Recognition of Gallibacterium BolA by a nanobody

The site on BolA from Gallibacterium posed a problem of mixed chemistry. Along a largely helical surface, small nonpolar side chains lay among glutamines, histidines and charged groups, so a binder had to cover the hydrocarbon while leaving the polar atoms with partners or access to water.

Target sequence: MNRQQQMTVLLQQELSPLHLEIINESHMHSSGKGDESHFKLIIVSERFQAMRAVMRHRLVYQLLAQQLADGVHALALHLYDPEEWKSLQQVPNSPNCMGVGE

Starting nanobody: EVQLVESGGGVVQPGRSLRLSCAASGFTASDSKDHWVRQAPGKGLEWIGYIKTGGTTYYNPSLKSLVTISRDDSTNTLYLQMNSLRAEDTAIYYCAKLEILYLPGGQRKADFYWGKGTLVTVSS

In silico complex, binder last:
């Protein structure tokens, strides 16, 4: 399995994410061609609920420690619980607050 | 027992420079990647960069012109030099060590260890 596949399996197994997106960003950083060294991760998991952001990042770094040892230089982490994710998807196109001022 | 202790944080004025230190003790691994990361108020962690055993450095491209990571192997101390500080550089700065252990039979174990963080406030 390549690095992206390895990370996908681990994150699915350990975090049971509602949303998981792994983007190879190696071409945007001083990496050579074919180098899978920089990844952006978007993870939505109930496991992050009530967890401070620093603890979420520590958890993901530990889960992926082997990949970070083997050749991944950096992870750009966007880590959300489901409520935070829902808020980010919400576009304020209603004039008033939902459910009360309608 | 392993420890990482950051120091050098505090209140600094915009435009100034600051050097943070991370003292490591209790680690016996021959291979590591020593990271700096930061967390601004209300934000997630932003990776700054790392230095690996042997001295090679890698940086977040958006910060590369502002920071320098170095390590003194004789004192097991990791450094972060920050220049031209701005209010948006206000954050808790963490060092983190990815320790890589080579075990018998070709096995390998990698673990991350984290410091407690040091606060840098950039304010007039």
């Amino acid at each position: 399995m390549n690095r992206q596949q390895q990370m996908t399996v681990l994150l699915q197994q350990e975090l049971s994410p509602l949303h998981l997106e792994i983007i190879n960003e190696s071409h945007m950083h001083s990496s050579g061609k074919g180098d899978e060294s920089h990844f952006k991760l978007i993870i939505v998991s109930e496991r992050f609920q009530a967890m401070r952001a620093v603890m979420r990042h520590r958890l993901v770094y530990q889960l992926l420690a082997q990949q970070l040892a083997d050749g991944v230089h950096a992870l750009a982490l966007h880590l959300y619980d489901p409520e935070e994710w829902k808020s980010l998807q919400q576009v304020p196109n209603s004039p008033n607050c939902m459910g009360v001022g309608e | 027992e392993v420890q990482l202790v950051e120091s050098g944080g505090g209140v600094v004025q915009p435009g100034r420079s600051l050097r943070l230190s991370c003292a490591a003790s209790g680690f016996t691994a021959s291979d590591s990647k020593d990271h700096w990361v930061r967390q601004a108020p209300g934000k997630g962690l932003e990776w700054i960069g790392y230095i690996k055993t042997g001295g090679t450095t890698y940086y977040n491209p958006s910060l590369k012109s502002l920071v320098t990571i170095s390590r003194d192997d004789s004192t097991n101390t990791l450094y972060l030099q920050m220049n031209s500080l701005r209010a948006e550089d206000t954050a808790i700065y963490y060092c983190a060590k990815l320790e890589i252990l080579y075990l018998p039979g070709g096995q390998r174990k990698a673990d991350f260890y984290w410091g407690k963080g040091t606060l840098v406030t950039v304010s007039s």

Residues are numbered sequentially along each chain, not by an antibody scheme. All structures and effects on binding were computed, not measured.

Initially, the binder's CDR3 residues L98, I100, A110 and F112 covered a patch formed by target Y61, A65, L68 and A69, while binder R108 paired with target D70. In CDR2, Y50 and Y58 met the target's loop residue H73. Each variant was made from the best design so far, called the parent.

1. K33→H strengthened predicted binding and was carried forward. In CDR1, the lysine had hydrogen-bonded to the backbone of target L68, whereas the histidine rested against target A69. A compact ring may have suited this nonpolar spot better than a flexible, charged chain.

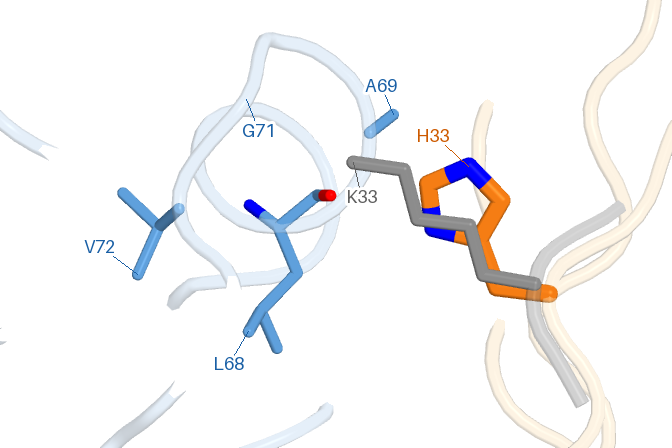
K33→H beside target L68, A69, G71 and V72, with the old side chain gray, the new one orange and the target residues blue. Only one of the repeated predictions is pictured each time, with dashes for its possible hydrogen bonds; only those that persist from model to model count as bonds in the text.

2. Y50→F/R108→K left predicted binding about the same, and the parent was retained. Binder F50 still lay against target H73 but lacked the tyrosine's hydrogen bond. Binder K108 kept the salt bridge to target D70, while losing arginine's backbone hydrogen bond with Q66 and its packing against A69 and D70. The lost contacts seemed dispensable.

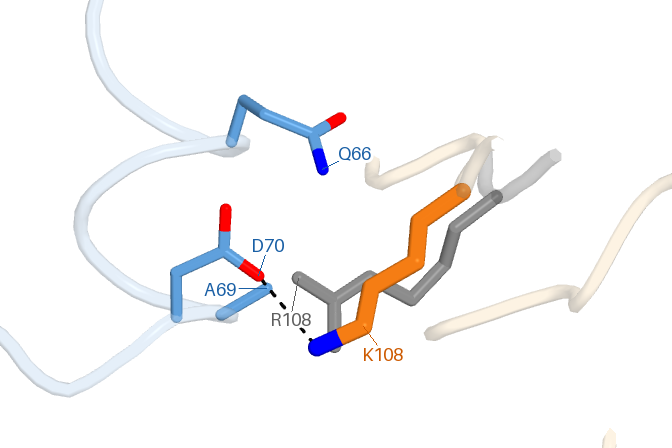
R108→K with target Q66, A69 and D70.

3. D111→E/F112→G was predicted to bind far worse. Both original CDR3 residues had hydrogen-bonded to target Q62, F112 through its backbone, and the phenyl ring had covered target Y61 and L68. The variant could not be placed reliably. Glycine removed the ring and probably loosened the loop, although its effect was not separated from the glutamate's.

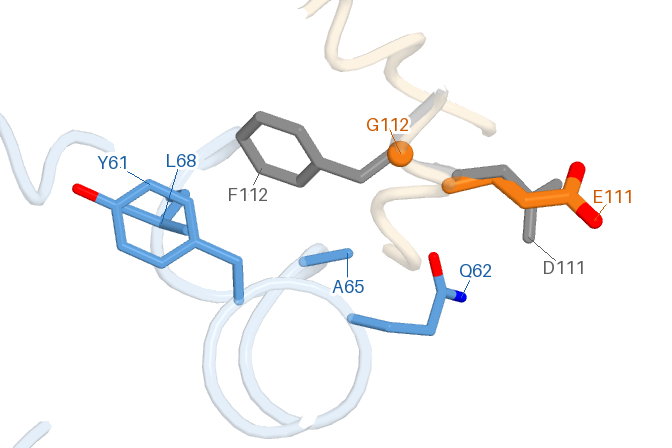
D111→E/F112→G laid onto the parent's pose, with target Y61, Q62, A65 and L68.

4. Y50→P/D111→H gave a predicted gain and became the parent. Proline gave up the hydrogen bond to target H73 and only grazed that residue. Binder H111 preserved the hydrogen bond to target Q62 and added packing against it, while framework W47 gained contact with target H38. Either substitution, or a resulting adjustment in fit, could have been responsible.

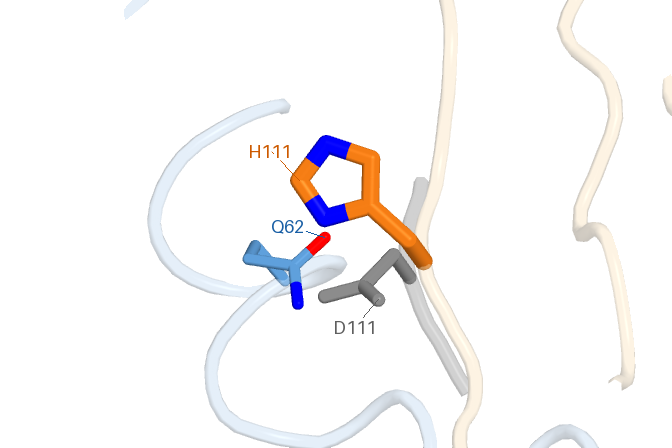
D111→H with target Q62.

5. P50→L/F112→Y underperformed the parent by a wide margin in silico. Binder L50 made fuller contact with target H73, and binder Y112 retained the phenylalanine's contacts with target Y61, Q62, A65 and L68. Framework W47, however, lost target H38. These modest changes did not readily explain so large a loss; an unpaired, buried tyrosine hydroxyl was one possibility.

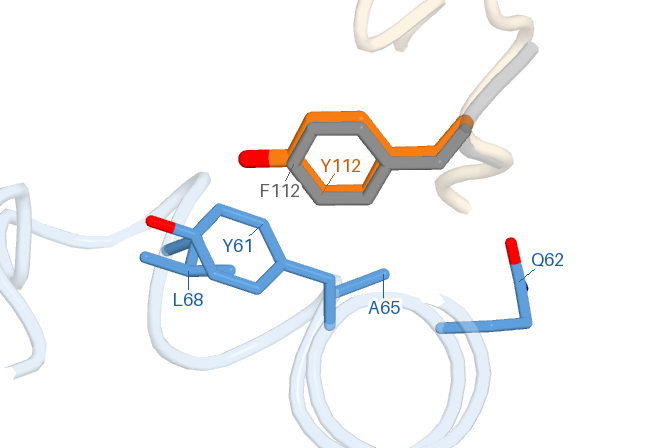
F112→Y with target Y61, Q62, A65 and L68.

6. L98→T/F112→W produced a large predicted loss. Binder L98 had lain against target A65, L68 and A69, sharing A65 and L68 with binder F112. No dependable arrangement emerged for the variant. A shorter, more polar residue beside a larger ring plausibly spoiled the fit over this patch.

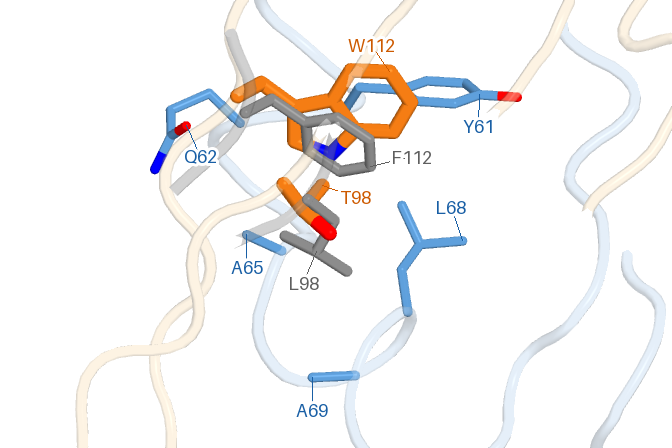
L98→T/F112→W laid onto the parent's pose, with target Y61, Q62, A65, L68 and A69.

7. Y58→H/H111→E roughly matched the parent in silico and was not kept. Binder H58 maintained contact with target H73 and added a hydrogen bond, whereas binder E111 lost the hydrogen bond to target Q62 and scarcely reached it. Elsewhere, binder K52 gained a hydrogen bond to target H73, and binder W47 met target A76. Gains and losses may have cancelled, or each may have been small.

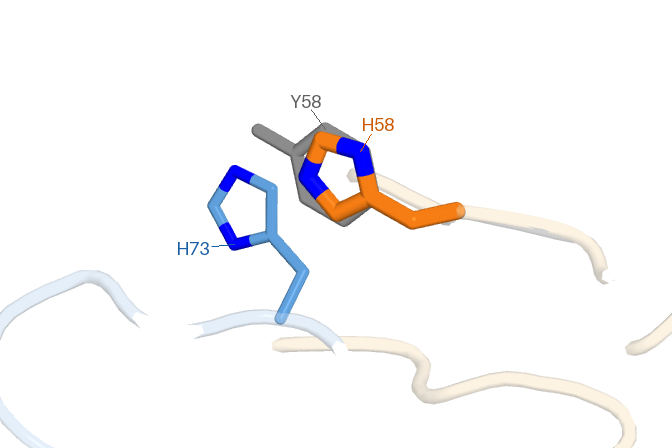
Y58→H with target H73.

8. Y58→R/L98→Y was expected to be a much weaker binder. The original residues had contacted target H73 and the A65/L68/A69 patch, respectively, and the variant's position was uncertain. Tyrosine may have crowded the patch, while arginine replaced a ring beside H73 with a flexible cation. Neither effect was isolated.

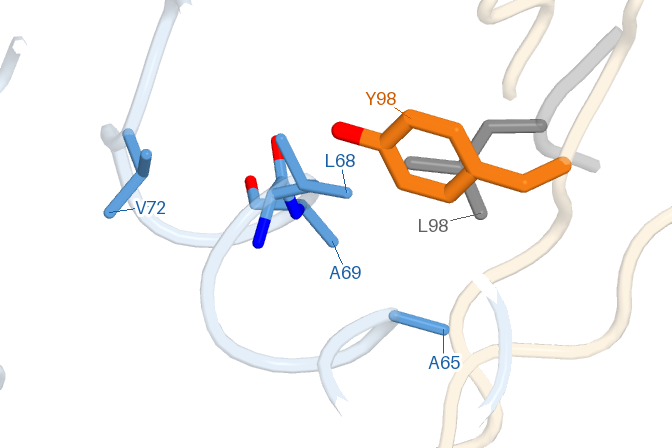
L98→Y laid onto the parent's pose, with target A65, L68, A69 and V72.

9. With I100→F/R108→D, predicted binding was far weaker. Binder I100 had touched target A69, and binder R108 had engaged target Q66 and D70; the new contacts could not be assigned. Aspartate presumably turned attraction to D70 into repulsion, and the bulkier phenylalanine may have added strain.

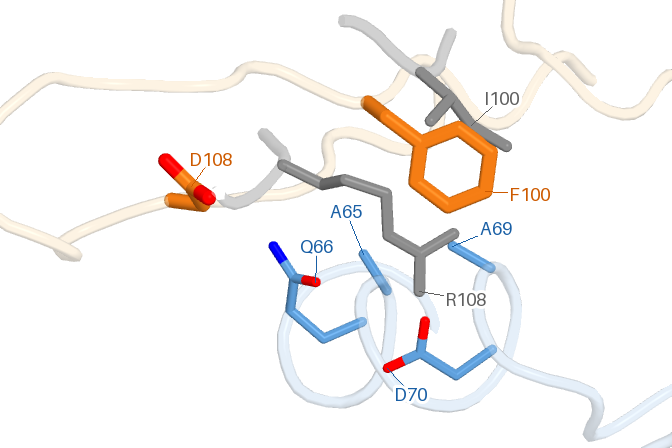
I100→F/R108→D laid onto the parent's pose, with target A65, Q66, A69 and D70.

10. R108→K/H111→T was predicted to bind better and became the parent. Lysine kept the salt bridge to target D70 without the backbone hydrogen bond to Q66, and threonine all but released target Q62. These local losses did not explain the gain. Farther away, however, binder K52 and Y58 formed hydrogen bonds to target H73, and binder W47 reached target A76, suggesting a better overall seating.

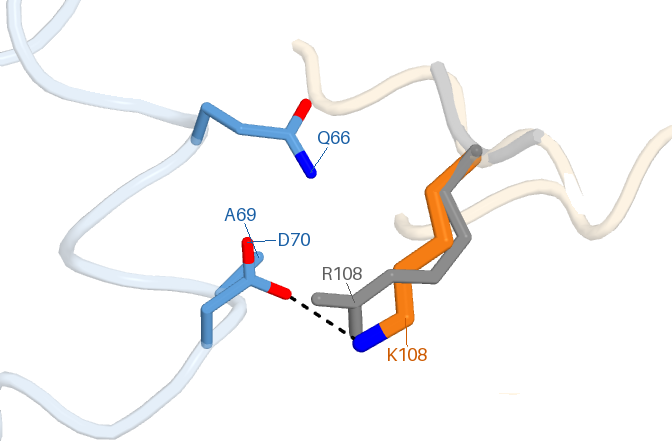
R108→K with target Q66, A69 and D70.

11. I100→V/K108→H brought a steep predicted loss, with no trustworthy model of the complex. Valine shortened the side chain that had touched target A69. Histidine, shorter than lysine and mostly uncharged at neutral pH, was unlikely to sustain the salt bridge to target D70. Either change could have contributed.

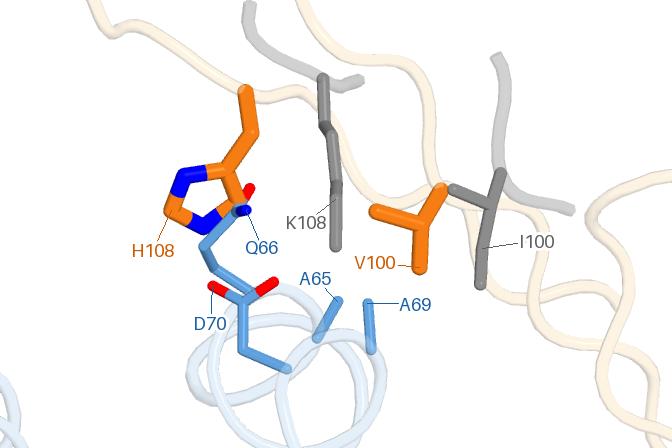
I100→V/K108→H laid onto the parent's pose, with target A65, Q66, A69 and D70.

12. K108→W/F112→M greatly underperformed in silico. Tryptophan removed the charge that had paired with target D70, and methionine put a flexible chain where a flat ring had covered target Y61, A65 and L68. Both were plausible causes, but the variant's geometry remained unresolved.

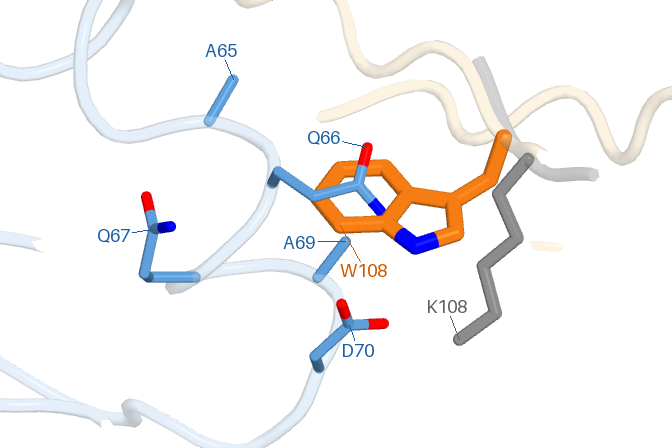
K108→W laid onto the parent's pose, with target A65, Q66, Q67, A69 and D70.

13. G54→D/K108→R made no appreciable difference to predicted binding, so the parent stood. Binder position 54, in CDR2, had no persistent target contact before or after. Arginine maintained the salt bridge to target D70 and restored the backbone hydrogen bond with Q66, and binder A110 gained one with target Q62. The extra bonds brought no evident net benefit.

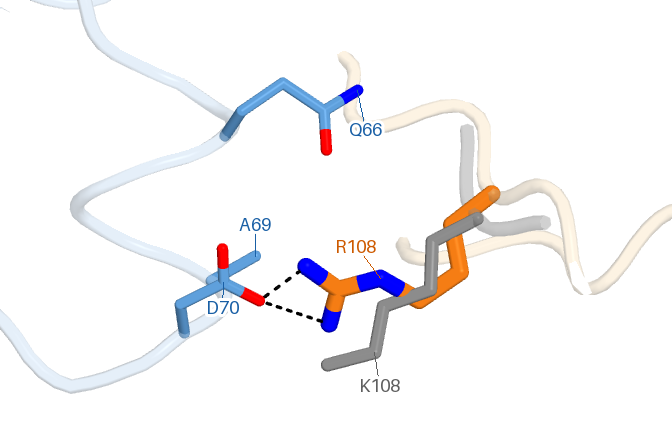
K108→R with target Q66, A69 and D70.

14. K108→R alone was predicted to bind about as well as the parent and was not adopted. The salt bridge to target D70 persisted, and binder A110 again gained a backbone hydrogen bond with target Q62. Since lysine and arginine appeared interchangeable here, the gain in variant 10 probably came from H111→T.

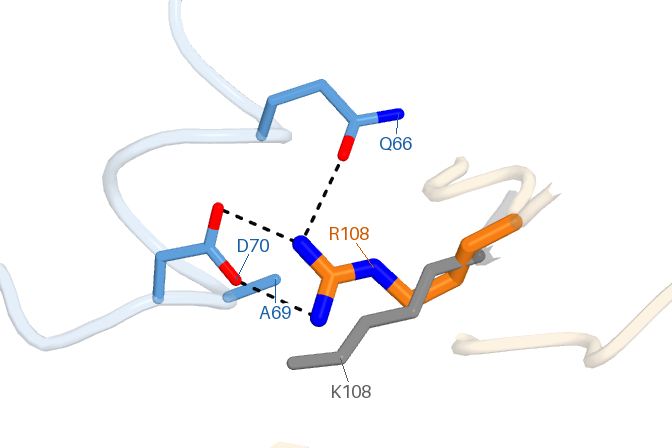
K108→R beside target Q66, A69 and D70.

15. P104→R/K108→R was essentially neutral in silico, leaving the parent in place. Neither proline nor arginine at binder position 104 engaged the target consistently. Binder R108 kept the pairing with target D70 and added the backbone hydrogen bond to Q66. Extra positive charge without a partner apparently offered little.

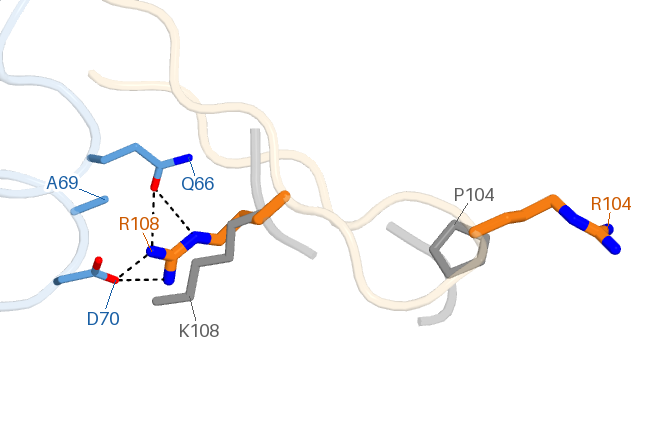
P104→R/K108→R with target Q66, A69 and D70.

16. Y58→P weakened predicted binding sharply, and the variant could not be positioned with confidence. The tyrosine had both lain against target H73 and hydrogen-bonded to it. Proline offered neither an aromatic ring nor a polar side chain and may also have distorted the backbone. Histidine, tolerated in variant 7, had supplied both features.

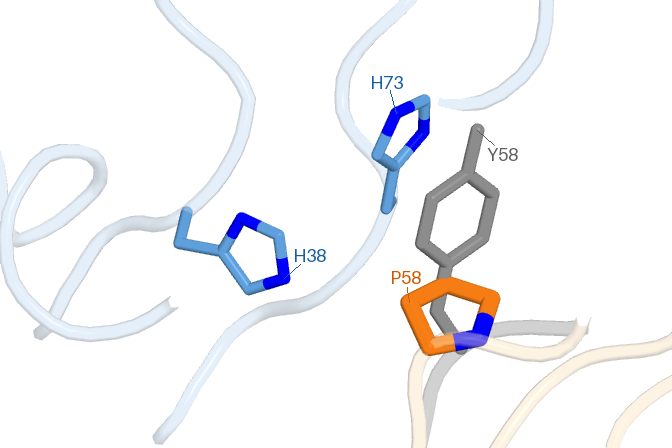
Y58→P laid onto the parent's pose, with target H38 and H73.

17. L98→F/F112→L was predicted to bind much worse. The substitutions swapped the side chains that had covered target Y61, A65, L68 and A69, and no reliable complex resulted. Because composition was unchanged, the patch seemed to require particular shapes in particular places, beyond hydrophobicity alone.

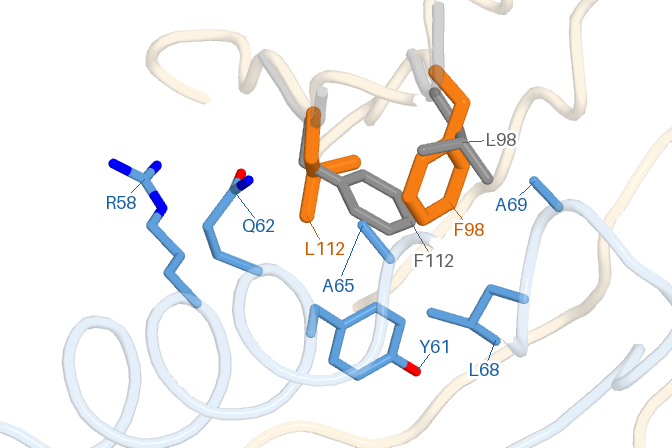
L98→F/F112→L with target R58, Y61, Q62, A65, L68 and A69.

The best design was variant 10, which carried K33→H/Y50→P/R108→K/D111→T relative to the start. It was predicted to bind far better than the starting nanobody, and its interface was modelled with moderate confidence.

Final sequence: EVQLVESGGGVVQPGRSLRLSCAASGFTASDSHDHWVRQAPGKGLEWIGPIKTGGTTYYNPSLKSLVTISRDDSTNTLYLQMNSLRAEDTAIYYCAKLEILYLPGGQKKATFYWGKGTLVTVSS

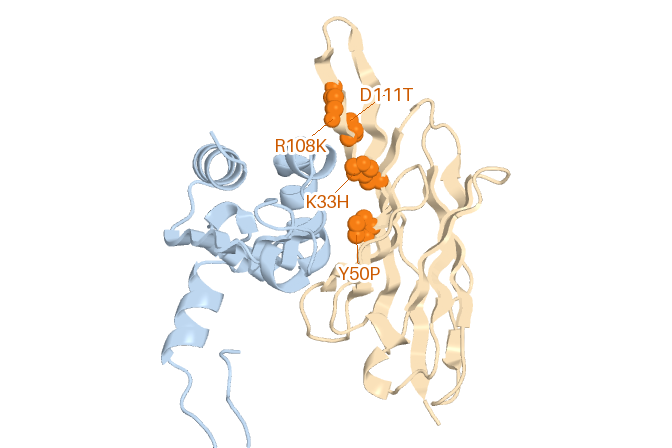
The final complex, with the target pale blue, the binder pale orange and the side chains that differ from the start as orange spheres.

The predictions favored a closely fitted nonpolar cover for target Y61, A65, L68 and A69, supplied by binder L98, I100, A110 and F112. Every variant that altered 98, 100 or 112 fared far worse, although each carried two substitutions. Beside this core, histidine was preferred to lysine at binder position 33, where it finally both touched target A69 and hydrogen-bonded to the L68 backbone. Framework L45, W47, P61, Y94, W114 and G115 extended the interface but were never varied.

At the polar margins, the predictions favored lysine or arginine at binder position 108, opposite target D70, and a ring capable of hydrogen bonding at binder position 58, opposite target H73. Proline served at binder position 50 and threonine at 111, neither needing a hydrogen bond to the target. The changes to avoid, on this computed evidence, were reshaping the core or making it more polar, removing the positive charge at 108, and giving up the aromatic ring at 58.